# Reading an antibody interface with a FecR family protein

The target is a FecR family protein from an unclassified Sulfuricurvum: MIWKVFALVLTLALSAQAQESVAFIKSLKGDVSIKRENTIHPAKKGEKLFSHDVIQTEEKGGTGLSFNDGTRISVGSKSILEIDDYLFAPSQKAFRFDLSLHKGSAVFESGRIGKLAPEKVSFKVPQGVVGIRGTKFVVEVE

The starting binder is an antibody Fv: VH: QVQLQESGPGLVKPSQTLSLTCSFSGFSLAKDNIDVGWIRQPSGKGLEWLAYISSTDNEYYNPSLKSRLTISKDTSKNQVSLKITSVTAADTAVYFCARGKPLGFYYWGQGTLVTVSS VL: DIQMTQSTSSLSASVGDRVTITCRASQRLSGFLAWYQQKPGKAVKLLIYYASILHSGVPSRFSGSGSGTDYTLTISSLQQEDFATYFCQQTLDPPFTFGQGTKLEIK

A model of the two together, with the target as the first chain:
Amino acid sequence: MIWKVFALVLTLALSAQAQESVAFIKSLKGDVSIKRENTIHPAKKGEKLFSHDVIQTEEKGGTGLSFNDGTRISVGSKSILEIDDYLFAPSQKAFRFDLSLHKGSAVFESGRIGKLAPEKVSFKVPQGVVGIRGTKFVVEVE
Amino acid sequence: QVQLQESGPGLVKPSQTLSLTCSFSGFSLAKDNIDVGWIRQPSGKGLEWLAYISSTDNEYYNPSLKSRLTISKDTSKNQVSLKITSVTAADTAVYFCARGKPLGFYYWGQGTLVTVSS
Amino acid sequence: DIQMTQSTSSLSASVGDRVTITCRASQRLSGFLAWYQQKPGKAVKLLIYYASILHSGVPSRFSGSGSGTDYTLTISSLQQEDFATYFCQQTLDPPFTFGQGTKLEIK
């Protein structure tokens, strides 16, 4: 009886696949919101970010994001940035970094993914896809 | 090229279960981070959102039909399904599946007509 | 639930006209609003998302504006292919409700 209860509890714990965070909010200015899983909440400094998160900044808003691979992204005011997909697994040589800037501006500062596998970075805008352009570059929409 | 195709029974009798399937080509439910929704449109009427399954398998239902709806995903078949139990004539509509993201439904199927009639 | 109202059910216009279609929400949307075009026998097409962002491949004569509860779709110079039904949708919170639609017809 104890073993079945322990195995059941262990199975439930092992089967609960937590989504791994991909980044955190390093800095905030003004009004910044996160839309996650179809709900929206105000961003907080140090908040963990996940794939599929949408970051929204208002007229006087801005935020600095730090990704697990050391990539930094500064999101300007009046911006909508979506984290489409992210994977940083250097021991398995597996990398994905897909972003969409729907509106506004961002500064991308390359981390380890951009150094090790720049072709795995896809930064989309409504007009097309922006490739890696050195170690630091600005993306603007409009 | 992204394509979505609805498949359904065409005609269903009242009180039965309506089963719909959405098949995808040009992307993978297993590998791509996509959300899928179901929308319906009765003849001459507007669009009604029914259900949504996220890329992380969270399910969302229209509360007006909540107990009658089940959405499910089969990644091995690259399909999403919707079931509606205890149908009535009010469930007669064209049924659409659509691929979405948090900001809207970017790609829609052509729709399939389902008629509920004795 | 958020109610979406398109007060005009049909609208007549001629090729070349400027057309404005409105949509009102029962609460603030924070820009989470989409516009769709529907033609008989065709798949529904996304036109505008996040109130004002043009979806890829949509002609630039389409534009969206608005904030809070009031939103507008504008076609700056109507073309033959633009005669269709137009729906707004709130994308803030489930259920992701649609407006009733506005049918744009040849005058």

Numbering is sequential along each chain. Binder residues are marked heavy or light, and unmarked residues belong to the target.

The site is mostly strand, including Lys35, Ile40, His52, Gln56, Asp84 and His102, with Glu37 and Asn38 among its loop residues. All structures are models, and all effects on binding are computed from them rather than measured. Each candidate makes one substitution in the incumbent, the best design so far.

## 1. Heavy T56V

Heavy Thr56, in CDR-H2, hydrogen-bonds to Glu37. How does T56V stack up against the starting design?

It comes out ahead in predicted binding and becomes the incumbent. Valine gives up the hydrogen bond and rests against Gln19. Swapping a hydroxyl for a methyl preserves the branched shape, and the new packing apparently outweighs the lost bond.

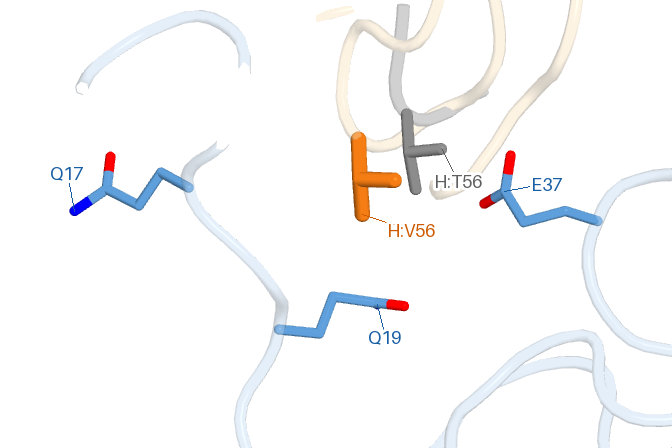
Heavy T56V, with the old side chain gray, the new one orange, and target Gln17, Gln19 and Glu37 blue. Each close-up shows one of several predicted models, with close polar atoms joined by dashes; the description keeps to bonds found in a majority of the models.

## 2. Heavy Y60H

In the incumbent, heavy Tyr60 of CDR-H2 only grazes Glu37 and Asn38. What effect does Y60H have?

Predicted binding is essentially unaltered, so tyrosine stays. Histidine hydrogen-bonds to Asn38, but heavy Ser54 loses its bond to Glu37. The gain and loss may cancel.

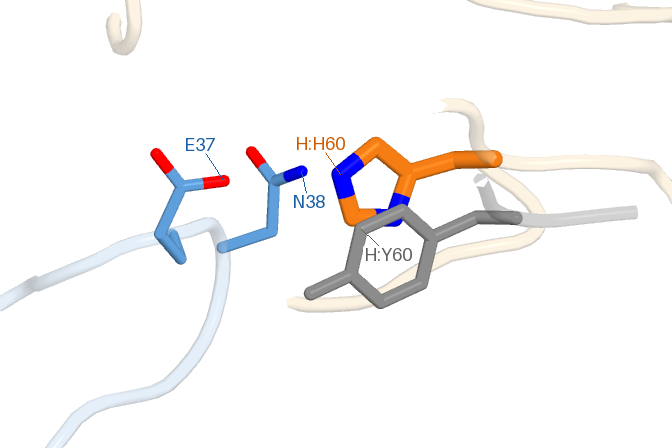
Heavy Y60H beside target Glu37 and Asn38.

## 3. Heavy S54L

Heavy Ser54, also in CDR-H2, donates a hydrogen bond to Glu37. Should you prioritize S54L when choosing binders to make?

No, predicted binding falls sharply, and serine is kept. The complex cannot be modelled reliably, so there are no new contacts to read. Leucine probably fits poorly because it puts a larger, nonpolar group beside a carboxylate.

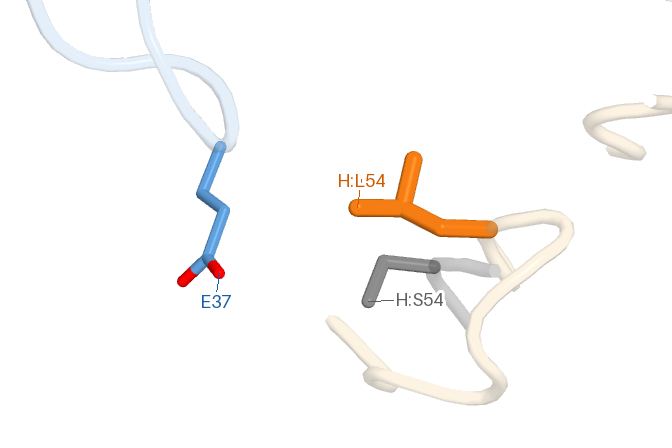
Heavy S54L with target Glu37.

## 4. Light Y50N

Light Tyr50, in CDR-L2, hydrogen-bonds to Gln56 and lies against Ile80. How does Y50N compare with the incumbent?

It falls far behind in predicted binding and is dropped, with no dependable placement on the target. Asparagine can form hydrogen bonds, but it likely lacks both the reach for Gln56 and the broad surface to cover Ile80.

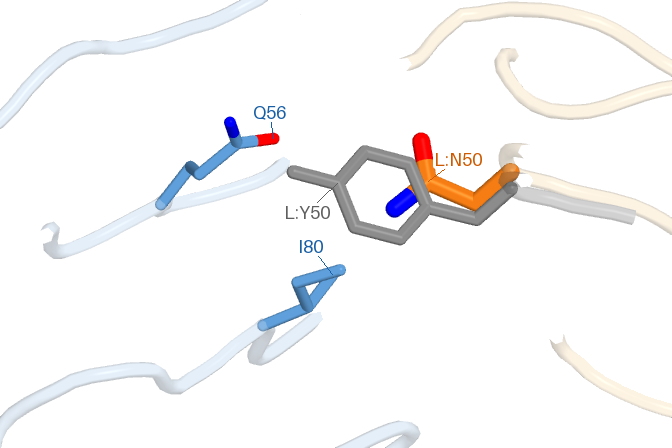
Light Y50N with target Gln56 and Ile80.

## 5. Light S30R

Light Ser30, in CDR-L1, hydrogen-bonds to Gln56 through its backbone. How would you characterise the effect of S30R?

It is strongly favourable: predicted binding improves greatly, and the substitution joins heavy T56V in the incumbent. Arginine keeps the backbone bond, forms salt bridges with Asp31 and Glu58, hydrogen-bonds to Ser33 and Gln56, and lies along Gln56. Its length appears to deliver a positive charge to acidic residues beyond serine's reach.

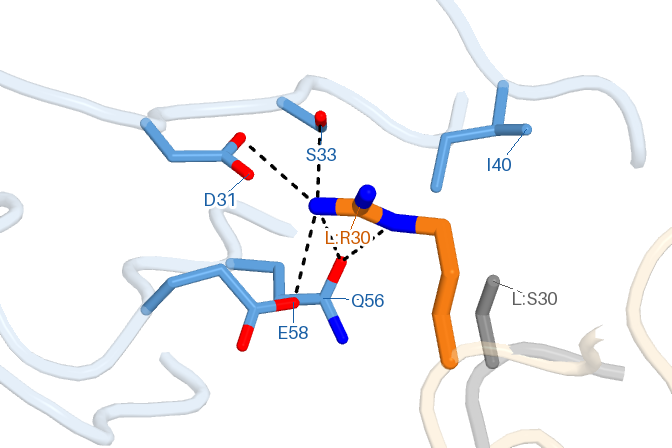
Light S30R among target Asp31, Ser33, Gln56 and Glu58.

## 6. Light S52R

Light Ser52, in CDR-L2, makes only glancing contact with Lys103. Does S52R deserve priority?

No, computed binding falls, and serine remains. Arginine brings its positive charge close to Lys103, and light Tyr50 loses its packing against that lysine. Hydrogen bonds also shift around heavy Asn33, but charge repulsion is the simplest explanation.

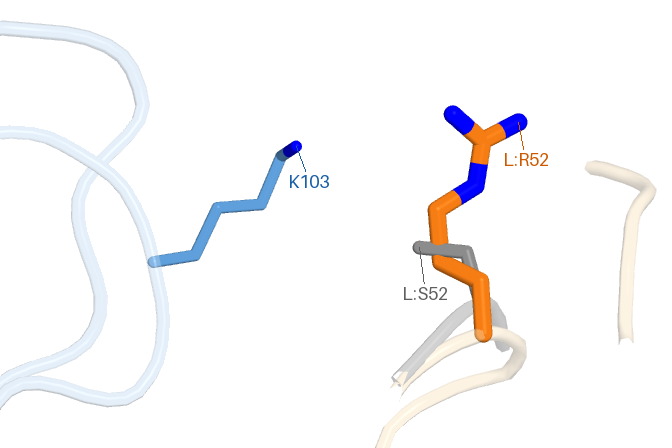
Light S52R beside target Lys103.

## 7. Light I53Y

Light Ile53, in CDR-L2, sits against His102 and Pro126. Where does I53Y stand relative to the incumbent?

It trails far behind in predicted binding and is set aside. No trustworthy arrangement of the complex emerges. One possibility is that the long, rigid tyrosine cannot fit where the compact isoleucine does.

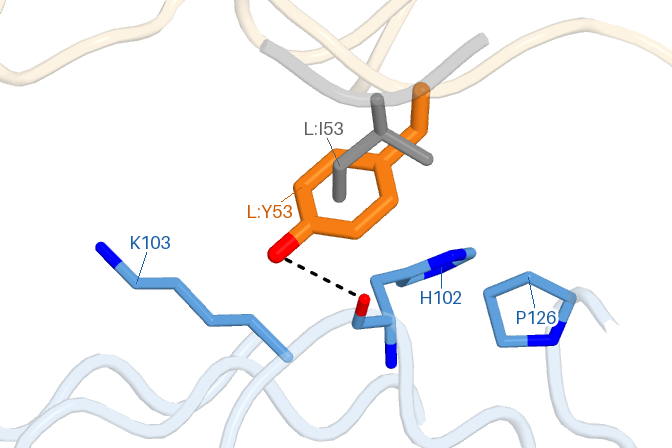
Light I53Y with target His102, Lys103 and Pro126.

## 8. Light Y49F

Light Tyr49, a framework residue, presses against His102 and hydrogen-bonds to it. What does Y49F do to binding?

The predicted effect is unfavourable, so tyrosine stays. Phenylalanine still contacts His102 but cannot make the hydrogen bond. Nearby, light Tyr50 loses its packing with Lys103, as does light Ile53 with Pro126. Since only a hydroxyl is removed, that group seems both to hold the histidine and to help seat its neighbours.

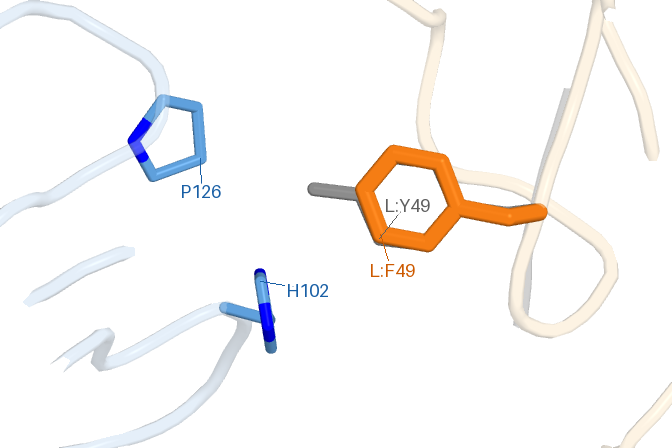
Light Y49F with target His102 and Pro126.

## 9. Light F32Q

Light Phe32, in CDR-L1, nestles among Lys35, Ile40 and Gln56. Should F32Q move up your list?

No, expected binding drops steeply, and phenylalanine is retained. The modelled complex is too uncertain to interpret. A flexible, polar glutamine is probably a poor replacement for a flat ring that covers isoleucine and the carbon stems of nearby polar residues.

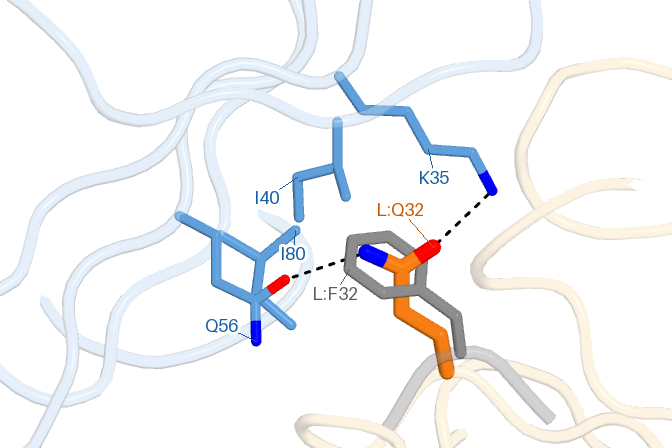
Light F32Q with target Lys35, Ile40, Gln56 and Ile80.

## 10. Light R30N

Light Arg30 pairs with Asp31 and Glu58 and hydrogen-bonds to Ser33 and Gln56. How does R30N measure up?

It lands far behind in predicted binding, and arginine stays. Asparagine keeps only the backbone bond to Gln56, just as serine had. Elsewhere, heavy Asn33 loses its bond to His52, and light Tyr50 its packing with Lys103. Polarity alone seems insufficient without arginine's reach and charge.

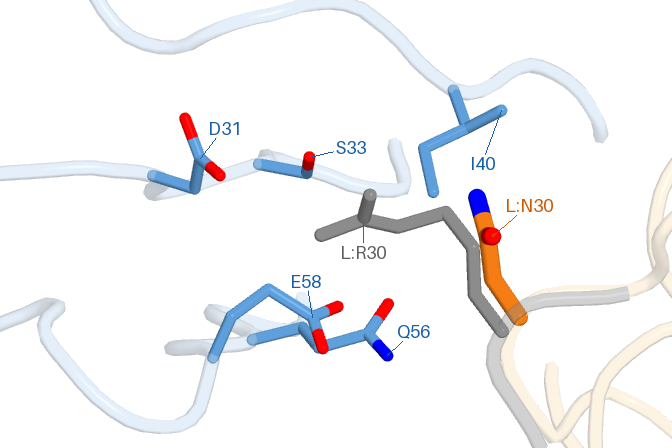
Light R30N among target Asp31, Ser33, Gln56 and Glu58.

## 11. Light R30E

The same light Arg30, with its salt bridges to Asp31 and Glu58, now becomes glutamate. What is the effect of R30E?

Predicted binding suffers badly, and the incumbent stands. No reliable binding geometry is found. Glutamate would face the target's acidic residues with a negative charge of its own, plausibly turning attraction into repulsion.

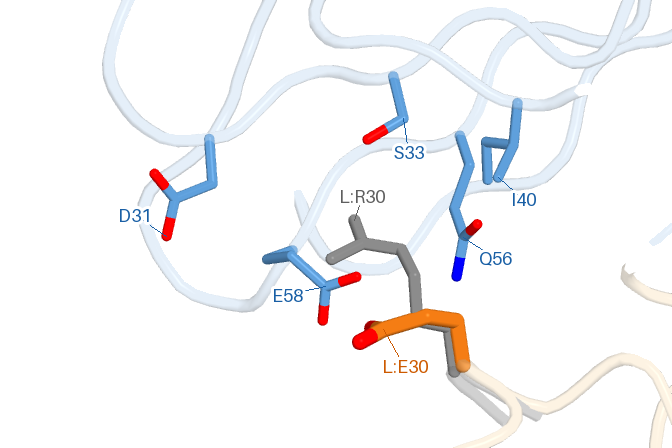
Light R30E among target Asp31, Ser33, Gln56 and Glu58.

## 12. Heavy N33R

Heavy Asn33, in CDR-H1, leans on His52 and hydrogen-bonds to it. Is there reason to prioritize N33R?

Not particularly: computed binding is about the same, and asparagine is kept. Arginine contacts His52 without the hydrogen bond, and light Ile53 loses its packing with Pro126. No salt bridge forms with Asp84 or Asp85. The contacts do not explain why the losses cost so little.

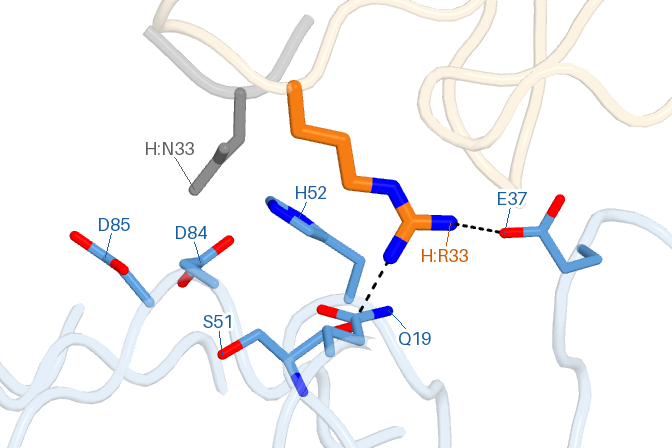
Heavy N33R with target His52, Asp84 and Asp85.

## 13. Heavy S54Q

Heavy Ser54 still hydrogen-bonds to Glu37. How does S54Q fare against the incumbent?

It comes in behind on predicted binding and is not kept. Glutamine loses the bond to Glu37 and merely brushes Asn38. Together with the leucine result, this suggests that the position needs a side chain that is short as well as polar.

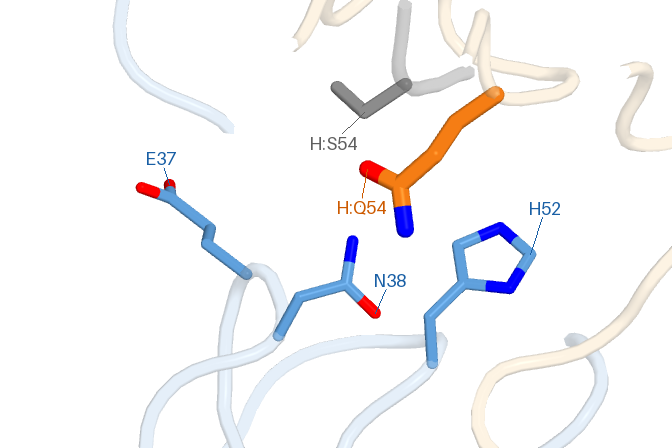
Heavy S54Q with target Glu37, Asn38 and His52.

## 14. Light P94G

Light Pro94, in CDR-L3, has only faint contact with Asn38 and Thr39. How does P94G affect binding?

Predicted binding improves, and this candidate becomes the incumbent. The glycine backbone hydrogen-bonds to the backbone of Asn38. Glycine has the amide hydrogen that proline lacks, and more freedom to turn, either of which may allow this bond. Heavy-chain contacts also rearrange, with heavy Tyr60 replacing heavy Tyr52 in packing against Asn38, so the gain may not be purely local.

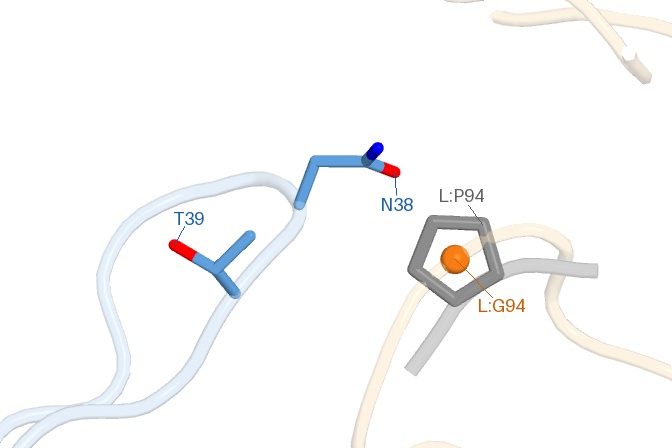
Light P94G beside target Asn38 and Thr39.

## 15. Light L92E

Light Leu92, in CDR-L3, bonds to Lys35 through its backbone and rests against Ile40. Would you give L92E priority?

There is no particular reason to, since predicted binding is roughly unchanged, and leucine stays. Glutamate keeps the backbone bond, loses the Ile40 packing and forms no salt bridge with Lys35. The backbone may matter more here than the side chain.

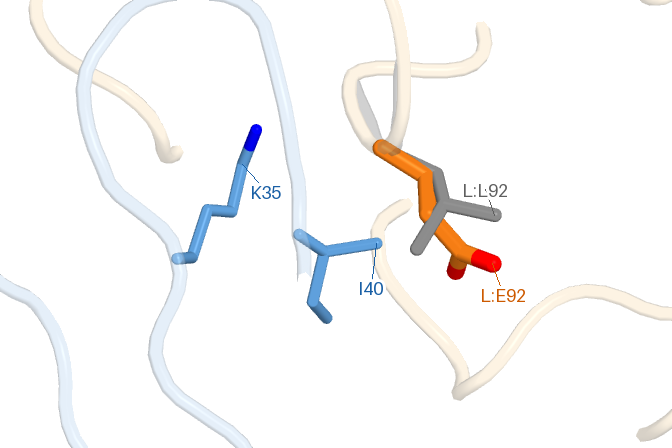
Light L92E beside target Lys35 and Ile40.

## The resulting design

The best design in the series combines heavy T56V, light S30R and light P94G. Its interface is modelled with confidence, and its predicted binding is far better than that of the start.

Its sequence is: VH: QVQLQESGPGLVKPSQTLSLTCSFSGFSLAKDNIDVGWIRQPSGKGLEWLAYISSVDNEYYNPSLKSRLTISKDTSKNQVSLKITSVTAADTAVYFCARGKPLGFYYWGQGTLVTVSS VL: DIQMTQSTSSLSASVGDRVTITCRASQRLRGFLAWYQQKPGKAVKLLIYYASILHSGVPSRFSGSGSGTDYTLTISSLQQEDFATYFCQQTLDGPFTFGQGTKLEIK

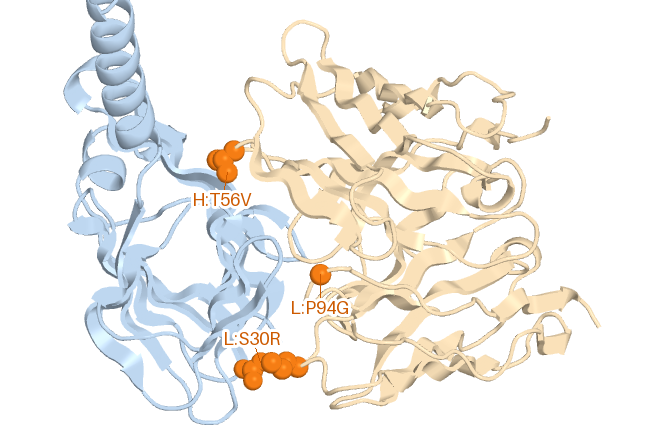
The whole final complex, with the target pale blue, the binder pale orange, and side chains that differ from the start as orange spheres.

## What this target wants

The predictions favor arginine at light 30, where a long, positive side chain reaches Asp31 and Glu58. They also favor an aromatic ring at light 32, tyrosines at light 49 and 50 that combine packing with hydrogen bonds, and a compact hydrophobic residue at light 53 against His102.

Around the Glu37 and Asn38 loop, small residues are preferred: serine at heavy 54 for its hydroxyl, and glycine at light 94 for its backbone. Valine is favored over threonine at heavy 56. Heavy 33, heavy 60 and light 92 each tolerate the one alternative tried.

The predictions argue against short neutral or acidic residues at light 30, a positive charge at light 52 next to Lys103, and extra bulk at heavy 54 or light 53. They also discourage removing the rings at light 32 and 50 or the hydroxyl at light 49.